# Fitting a nanobody to a DjlA N-terminal domain protein

A protein surface that mixes hydrophobic side chains, charged groups and exposed backbone poses a chemical problem: a binder must cover the greasy parts without leaving polar atoms stripped of water and short of partners. Here that surface is formed by helices and loops of a co-chaperone DjlA N-terminal domain-containing protein from Alphaproteobacteria.

Target sequence: MIVFDKLSLRQKTVLLALAKRMMIADSKVVIEEDALFGMLHAELGTNISTPTQDVFGEIDVSVFDDAHSQVVLILTLATMAFVDDNFHPNESSVLMKVTEQVNFSASDIAAVMDLAERQGRLIKDTESLFTRMSTR

Starting nanobody (VHH): QVQLVESGGGLVQAGGSLRLSCAASGSIFSFLAMGWYRQAPGKERELVAAILPSGRLIYYADSVKGRFTISRDNAKNTVYLQMNSLKPEDTAVYYCAANNFVTLGFYWGQGTQVTVSS

The two are predicted to dock like this:
């Protein structure tokens, strides 16, 4: 489970804006993505606002200025992308641009992306189990 | 690189109308989300309206809803802001902005003055 408690208010706000931008760029609403976004918002705090004006405006990813916040950023966005089986180029390009702006080695990025894929698969498998059990 | 050039600003009486235009240079206009900001003297810049590359609307400020309409013409690489029922409080420098969600590139125009006299 990703722990968001060490993020600053500004980092939480920017993270939620980037997540919403990925959803808008997808141009589709996938129930799994919406549920995961809702869980993200609840974990960050209900007092965190993402008005649409913040989603459109200039986003400064340099606010994620330490290794912990950078891992949280990439892991969160990548997990959301892996939950959506219809991964769009716009979602991929946002994530790629974000990873380009952090100073991680190629092996560190690969480790984060592998963990995100495993988390995404776990989330999907958990939902499938509940769906199967609710039809019994 | 994207260059944005606004036009259509000027002096208008309250209740009047203006149409702002923003021409984008470069081949990537069809990929850009476009928006209009304004900044009155002594105030912070605020987003007024925004529109996706597809033409789907994503934002209007509450203060302009029902009076302003954002639109785009991808064939002309141009975004418009139709401003109706203008009020003195709409007086500001209006800035065109472009957002490339793919590259995170954000581009500003130079601004055009709109002055609404009572």
């Amino acid at each position: 489970m990703i722990v968001f408690d060490k993020l600053s208010l500004r980092q939480k706000t920017v993270l939620l804006a980037l997540a919403k931008r990925m959803m808008i760029a997808d141009s589709k609403v996938v129930i799994e993505e919406d549920a995961l976004f809702g869980m993200l918002h609840a974990e960050l705090g209900t007092n965190i606002s993402t008005p649409t004006q913040d989603v459109f405006g200039e986003i400064d990813v340099s606010v994620f200025d330490d290794a912990h916040s950078q891992v949280v950023l990439i892991l969160t966005l990548a997990t959301m992308a892996f939950v959506d089986d219809n991964f769009h180029p716009n979602e991929s390009s946002v994530l790629m641009k974000v990873t380009e702006q952090v100073n991680f080695s190629a092996s560190d990025i690969a480790a984060v992306m592998d963990l995100a894929e495993r988390q995404g698969r776990l989330i999907k498998d958990t939902e499938s189990l509940f769906t199967r059990m609710s039809t019994r | 690189q994207v260059q944005l050039v606004e036009s259509g600003g000027g002096l208008v009486q309250a209740g009047g109308s203006l149409r702002l235009s923003c021409a984008a240079s470069g081949s990537i206009f069809s990929f850009l989300a476009m928006g209009w900001y304004r900044q009155a003297p002594g105030k912070e810049r605020e987003l007024v309206a925004a529109i996706l590359p597809s033409g789907r609307l994503i934002y209007y400020a509450d203060s302009v809803k029902g009076r302003f309409t954002i639109s785009r013409d991808n064939a002309k690489n141009t975004v418009y802001l139709q401003m109706n029922s203008l009020k003195p409080e709409d007086t500001a420098v209006y800035y065109c902005a472009a957002n490339n969600f793919v590259t995170l590139g954000f581009y500003w125009g130079q601004g055009t003055q709109v002055t609404v006299s009572s």

All structures and binding outcomes here are computed predictions, not measurements. Residues are numbered sequentially along each chain, without an antibody numbering scheme. Mutations are always in the binder, and each variant is compared with the parent sequence, the best design up to that point.

## CDR3 and its neighbouring loops

Variant 1. Is the combined effect of I28T, L52A, N100D and F101L on predicted affinity enhancing, neutral or detrimental?

Prediction: Detrimental, so the starting design stays. The mutations span all three CDRs, shrinking three hydrophobic side chains and adding a negative charge. Neither design can be placed reliably on the target, so contacts cannot explain the decline.

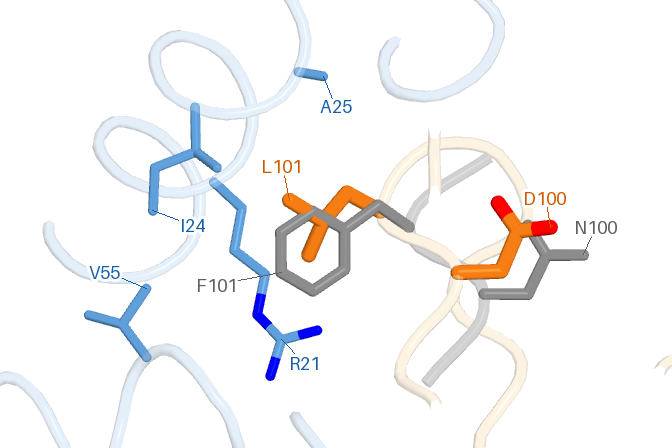
F101L and N100D near target R21, I24, A25 and V55, with old side chains gray, new ones orange and target residues blue. Each close-up shows one of several predicted models, with close polar atoms joined by dashes; only those that persist from model to model count as bonds in the text.

Variant 2. Does V102K help, hurt or make no difference?

Prediction: It helps, and K102 is carried forward. The nanobody now takes a defined position, with this CDR3 lysine against S93 in a target helix. A long, flexible side chain with a polar end may suit that spot better than a short, branched valine.

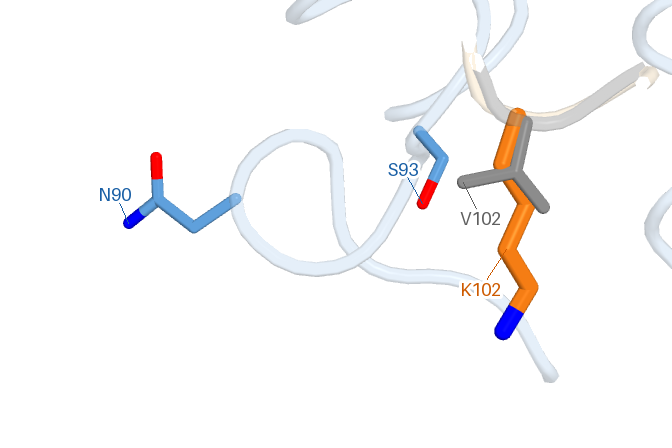
V102K beside target N90 and S93.

Variant 3. Are I58L and K102R expected to leave the target more firmly bound than the parent sequence does?

Prediction: Yes, more firmly, and both are kept. In CDR2, I58 only grazes target T52 and F56, whereas L58 packs against both, perhaps because leucine branches farther from the backbone. Binder position 102 trades its contact with target S93 for a backbone-to-backbone hydrogen bond with V94. Either mutation could supply the gain.

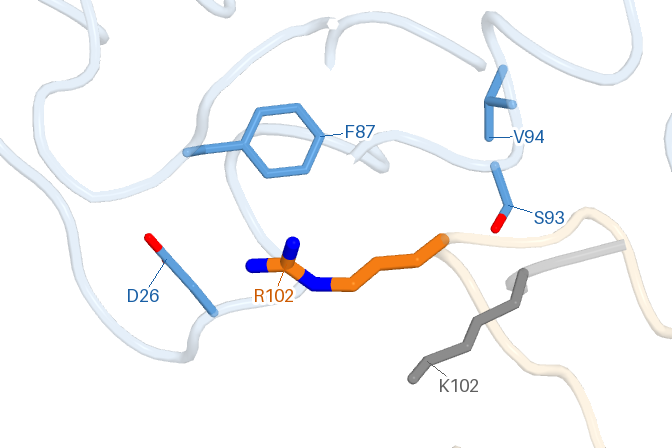
K102R among target D26, F87, S93 and V94.

## Around target R21 and the F56 loop

Variant 4. Are N99F and R102T worth making?

Prediction: Probably not; binding is expected to fall sharply, and both are discarded. In the parent sequence, CDR3 residue N99 lies against target F56 and hydrogen-bonds to its backbone, while R102 bonds to target V94. The variant has no dependable placement. Phenylalanine cannot reproduce the asparagine's side-chain hydrogen bond, which may be part of the cost.

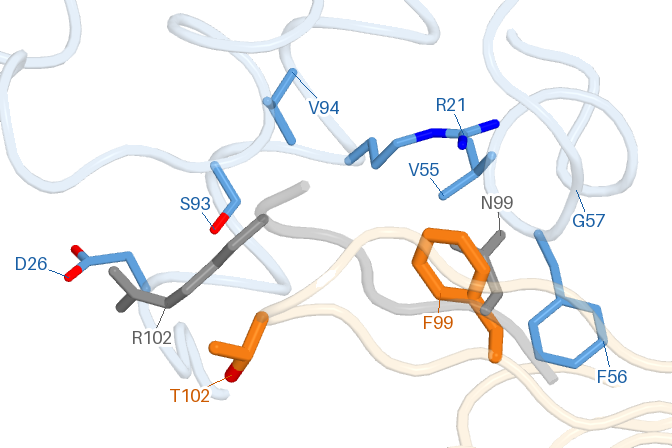
N99F and R102T with target residues including R21, F56, S93 and V94.

Variant 5. Can a design with A33E and N99D out-bind the parent sequence in the model?

Prediction: Yes, it can, and both mutations are adopted. Binder D99 forms a salt bridge with target R21 and still rests on F56, while its hydrogen bond moves from the backbone of target F56 to that of G57. CDR1 position 33 contacts target F56 as either residue, and binder L104 gains packing on target L18 and K97. Adding a complementary charge at 99 with little change in shape is a plausible cause, though it is not tested alone.

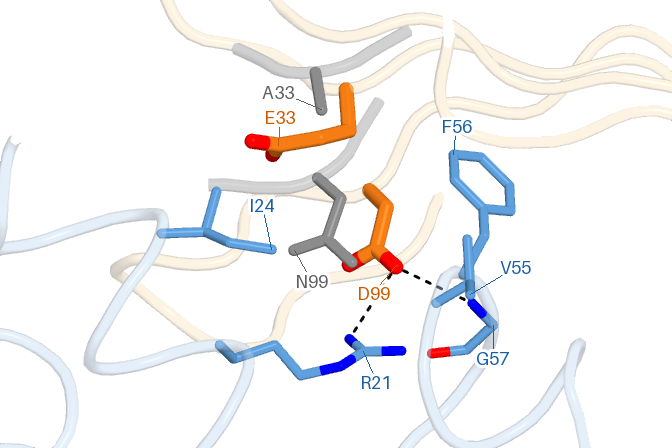
N99D and A33E near target R21, I24, V55, F56 and G57.

Variant 6. Would one anticipate weaker binding with A98P, D99S, R102K and F106Y?

Prediction: Yes, much weaker, so the parent sequence stands. In it, D99 pairs with target R21, R102 now bonds to the backbone of target A25, and F106 covers target F56, G57 and E58. A98 has no steady contact. The variant's position is uncertain, but serine cannot keep the salt bridge, and proline may distort the base of CDR3.

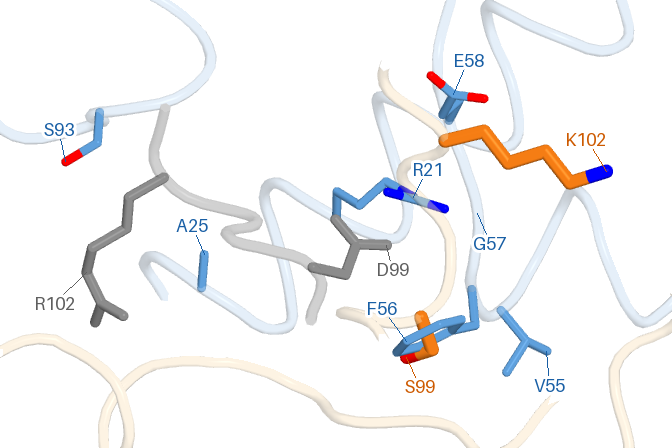
R102K and D99S, laid onto the parent's pose, near target R21, A25, F56 and S93.

Variant 7. How should the effect of L58R, A97S, A98K and F106Y on modelled affinity be classified?

Prediction: Strongly detrimental, and none is retained. Binder L58, A97 and F106 all touch target F56 beforehand, and no reliable complex emerges afterwards. Surrounding that aromatic ring with more polar groups may be unfavorable, as may the bulky lysine at 98. F106Y also appears in variant 6, but its own effect remains unknown.

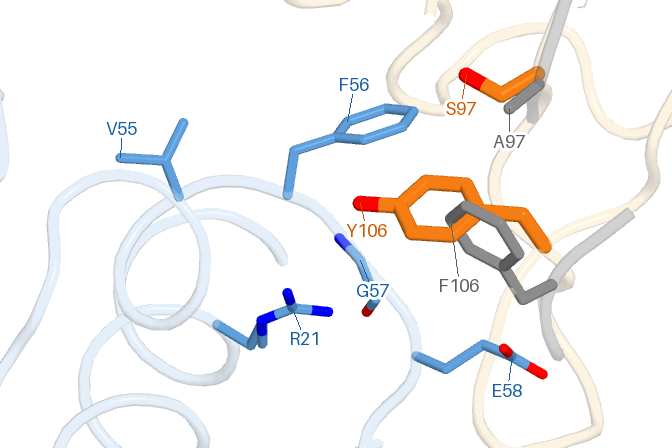
F106Y and A97S, laid onto the parent's pose, near target F56, G57 and E58.

## The target helices at S93 and Q53

Variant 8. How does E33A with L104S rate: helpful, harmful or neutral?

Prediction: Helpful, and this becomes the parent sequence. In CDR3, L104 packs against target L18 and K97. S104 keeps the K97 contact and hydrogen-bonds to target S93 through both backbone and side chain, and binder R102 adds a backbone bond to the same serine. A small hydroxyl side chain may let the loop settle against this helix. The restored A33 still touches target F56, so that contact needs no glutamate.

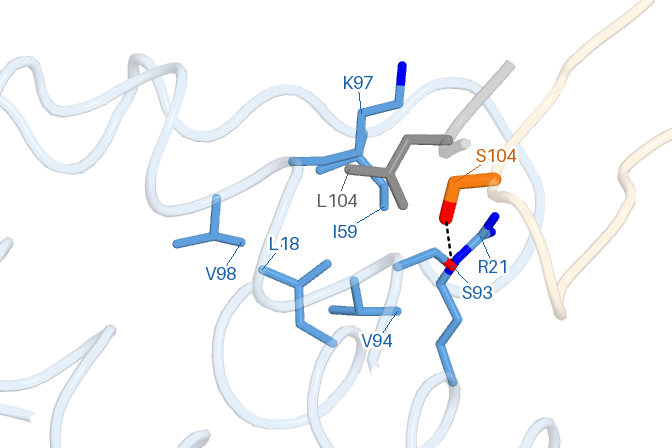
L104S with target residues including L18, S93, V94 and K97.

Variant 9. Do Y59H, F101Y, T103S and S104A give a firmer predicted hold on the target?

Prediction: No, a far looser one, and they are dropped. In the parent sequence, Y59 hydrogen-bonds to target Q53, F101 nests among target R21, I24, A25 and V55, and S104 bonds to target S93. T103 is peripheral. The variant cannot be positioned with confidence. Removing the hydroxyl at 104 or adding one to the largely nonpolar surroundings of 101 could each contribute.

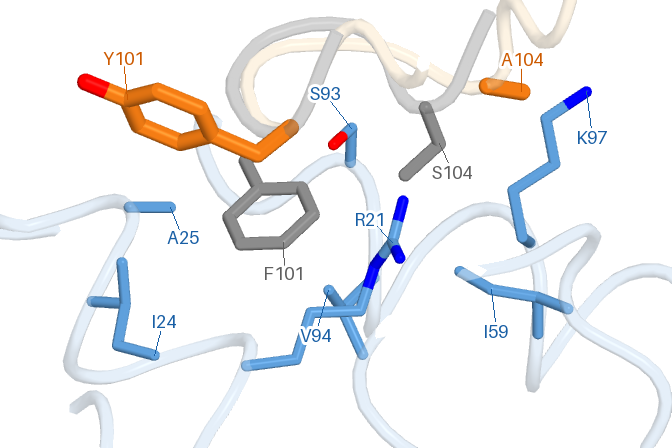
F101Y and S104A, laid onto the parent's pose, near target R21, I24, A25, S93 and K97.

Variant 10. Is it worth introducing I28T, P53S, Y59F and G105S?

Prediction: Probably, yes. A gain in binding is computed, and all four are carried forward. In CDR2, F59 stays against target Q53 but gives up the tyrosine's hydrogen bond and its contact with target T52. Binder positions 28, 53 and 105 make no steady contact before or after, while S104 gains packing on target S93. These contacts do not clearly explain the improvement, and loop shape may be involved.

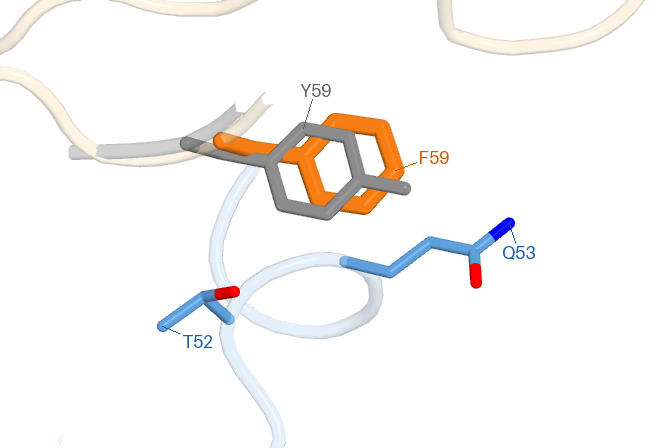
Y59F beside target T52 and Q53.

## The hydrophobic centre and its polar rim

Variant 11. Can L58T with F101V surpass the parent sequence in predicted binding?

Prediction: No, it falls far short and is set aside. L58 packs against target T52 and V55 and makes a backbone hydrogen bond to T52, which T58 merely brushes. V101 loses the phenylalanine's contacts with target R21, I24, A25 and V55, bonding instead to S93 through its backbone. Binder D99 loses its bond to target G57, and S104 gains one to target V94. The new hydrogen bonds apparently cannot repay the lost contacts.

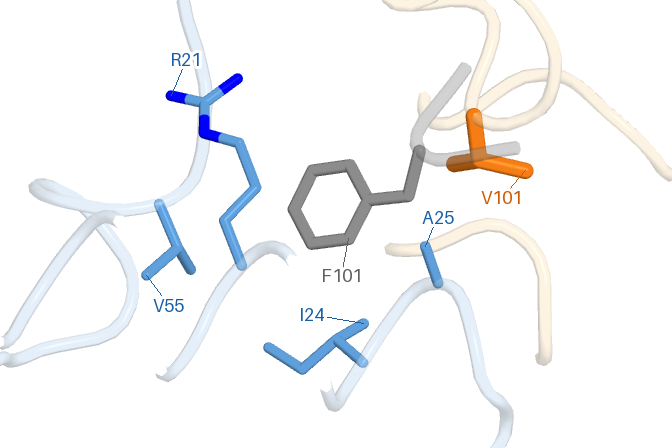
F101V near target R21, I24, A25 and V55.

Variant 12. Should L52I, D99T, T103Q and S104P be expected to weaken binding?

Prediction: Yes, greatly, and the parent sequence is unchanged. There, L52 contacts target I24, D99 pairs with target R21, and S104 bonds to target S93, which T103 only skims. No trustworthy arrangement is found for the variant. Threonine lacks the charge at 99, and proline has neither a hydroxyl nor a backbone NH, so two polar anchors are probably lost together.

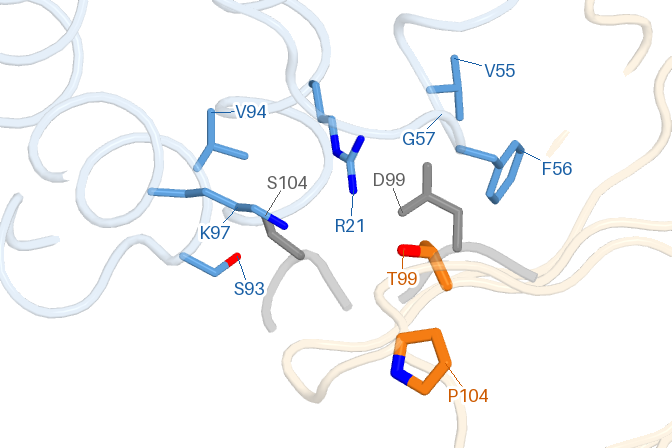
D99T and S104P with target residues including R21, G57, S93 and K97.

Variant 13. Is G35L enhancing, neutral or detrimental for computed affinity?

Prediction: Strongly detrimental, so glycine stays. At the end of CDR1, G35 scarcely reaches target F56. Leucine packs against that ring, as binder F101 now does, but framework residues Y37 and L47 lose contact with it, and L58 loses its backbone bond to target T52. This single mutation suggests that glycine leaves room for the ring to sit against the framework, and that leucine fills the space.

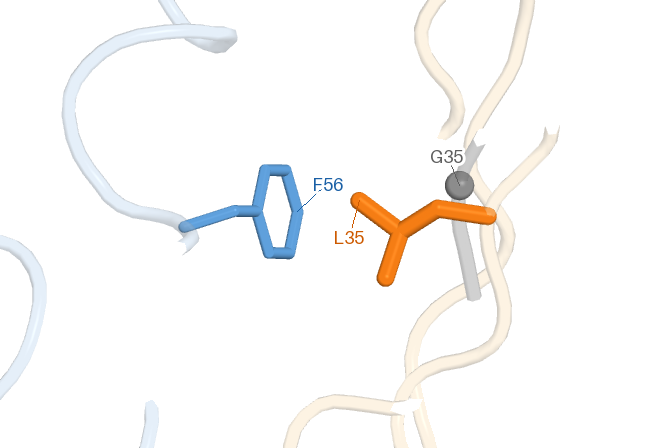
G35L beside target F56.

Variant 14. Taken together, do G35F and D99F help, hurt or change nothing?

Prediction: They hurt badly, and neither is kept. The modelled complex is too uncertain to read. Phenylalanine at 35 probably crowds target F56 where glycine leaves space, while at 99 it can replace neither the salt bridge to target R21 nor the hydrogen bond to G57.

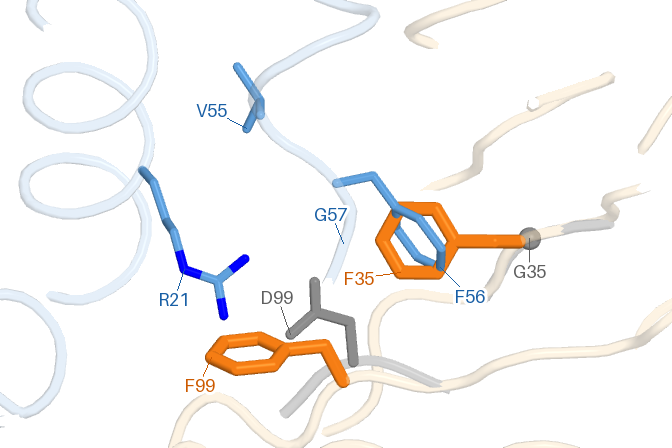
D99F and G35F, laid onto the parent's pose, near target R21, V55, F56 and G57.

Variant 15. Is the target predicted to be held more firmly after F31R, L58I, F59Y and D99N?

Prediction: No, much less firmly, and the parent sequence remains. N99 returns to bonding with the backbone of target F56, without a salt bridge. I58 makes only glancing contact with target T52, and binder F101 shifts from target V55 to F56. Y59 regains its bond to target Q53, while CDR1 position 31 still has no steady partner. The losses at 58 and 99 are the likeliest causes, in keeping with variants 3 and 5.

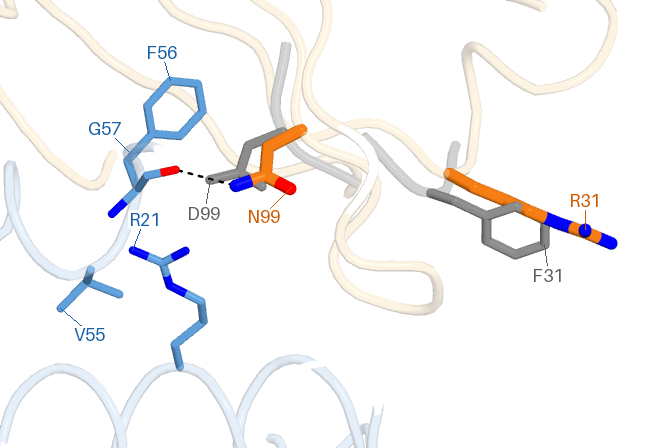
D99N and F31R with target R21, V55, F56 and G57.

Variant 16. Would F59L with S104T be worthwhile?

Prediction: Probably not; a large drop in binding is expected, and both are rejected. L59 touches target T52 as well as Q53, but neighbouring L58 loses its bond to target T52 and its packing on V55. T104 rests on target V94 and K97 without the serine's bonds to S93, and binder F101 leaves target A25. Threonine's extra methyl may misalign its hydroxyl, although F59L could also be responsible.

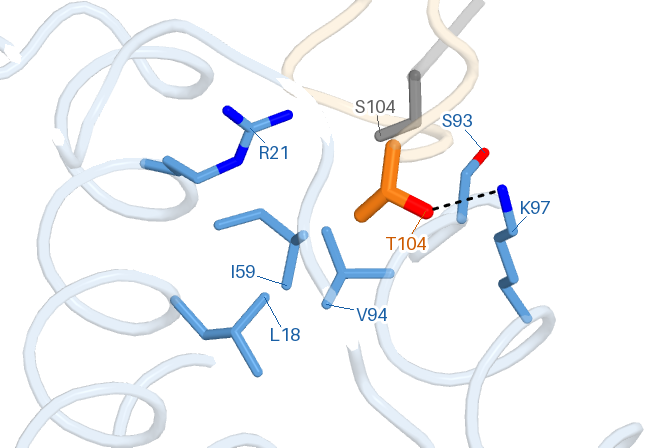
S104T with target residues including S93, V94 and K97.

Variant 17. Can a design with M34Y, G35V, L58H and R102Q beat the parent sequence's modelled affinity?

Prediction: No, it trails by a wide margin and is not adopted. Beforehand, M34 and G35 lightly touch target F56, L58 lies on target T52 and V55, and the R102 backbone bonds to target S93. Afterwards, no placement is convincing. Valine at 35 fits the crowding explanation, though the more polar histidine at 58 and the other two mutations may matter too.

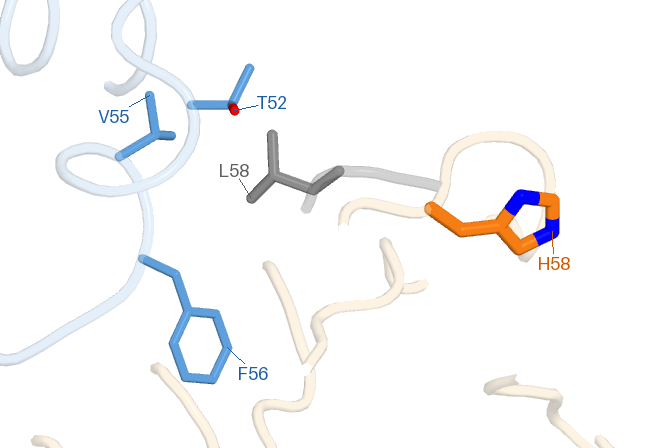
L58H, laid onto the parent's pose, near target T52, V55 and F56.

Variant 18. Would one anticipate that F59Y with S104L binds less well than the parent sequence?

Prediction: Yes, weaker binding is anticipated, so F59 and S104 stay. Y59 recovers its hydrogen bond to target Q53, and binder L58 moves from target V55 to F56. L104 packs against target L18 and K97, but the hydrogen bonds from binder positions 104 and 102 to target S93 disappear. Together with variant 8, this suggests that those bonds are worth more than the leucine's packing.

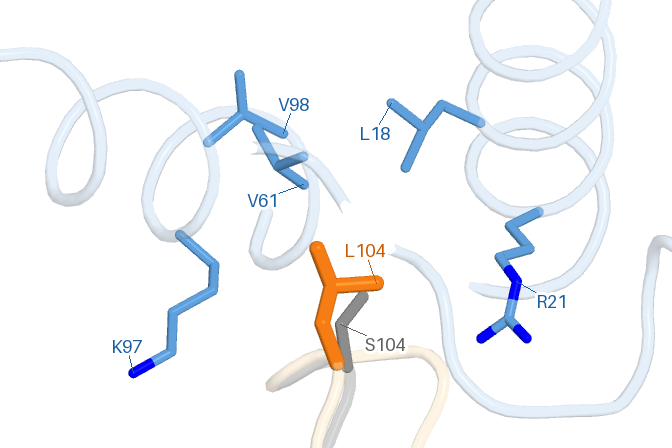
S104L, with the parent binder laid onto the variant's pose, near target L18, R21, V61, K97 and V98.

## The whole interface

The best design is variant 10, which is predicted to bind far better than the start and has a confidently modelled interface. Its net mutations are I28T, P53S, I58L, Y59F, N99D, V102R, L104S and G105S.

Final sequence: QVQLVESGGGLVQAGGSLRLSCAASGSTFSFLAMGWYRQAPGKERELVAAILSSGRLLFYADSVKGRFTISRDNAKNTVYLQMNSLKPEDTAVYYCAADNFRTSSFYWGQGTQVTVSS

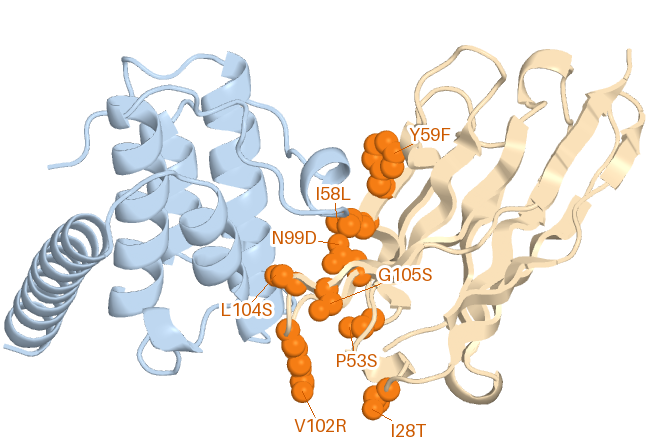
The final complex, with the target pale blue, the binder pale orange and side chains that differ from the start shown as orange spheres.

The predictions favor a roomy, mostly hydrophobic cradle for target F56, formed by binder A33, Y37, L47, A50, A97 and F106, with G35 leaving space. Beside it, they favor phenylalanine at binder position 101 against target R21, I24, A25 and V55, with binder L52 also touching I24. In CDR2, leucine at 58 meets target T52 and V55, and an aromatic ring at 59 lies on target Q53 without needing a hydrogen bond.

The favored polar anchors lie in CDR3. Aspartate at 99 pairs with target R21 and bonds to the G57 backbone, while serine at 104 bonds to target S93. A long, basic residue suits position 102, although its final hydrogen bond uses the backbone.

The predictions argue against bulk at binder position 35, losing the charge at 99, shrinking 101, polar or beta-branched residues at 58, and replacing the serine at 104. Only V102K and G35L are tested alone, so the other preferences are inferred from combined mutations and modelled contacts.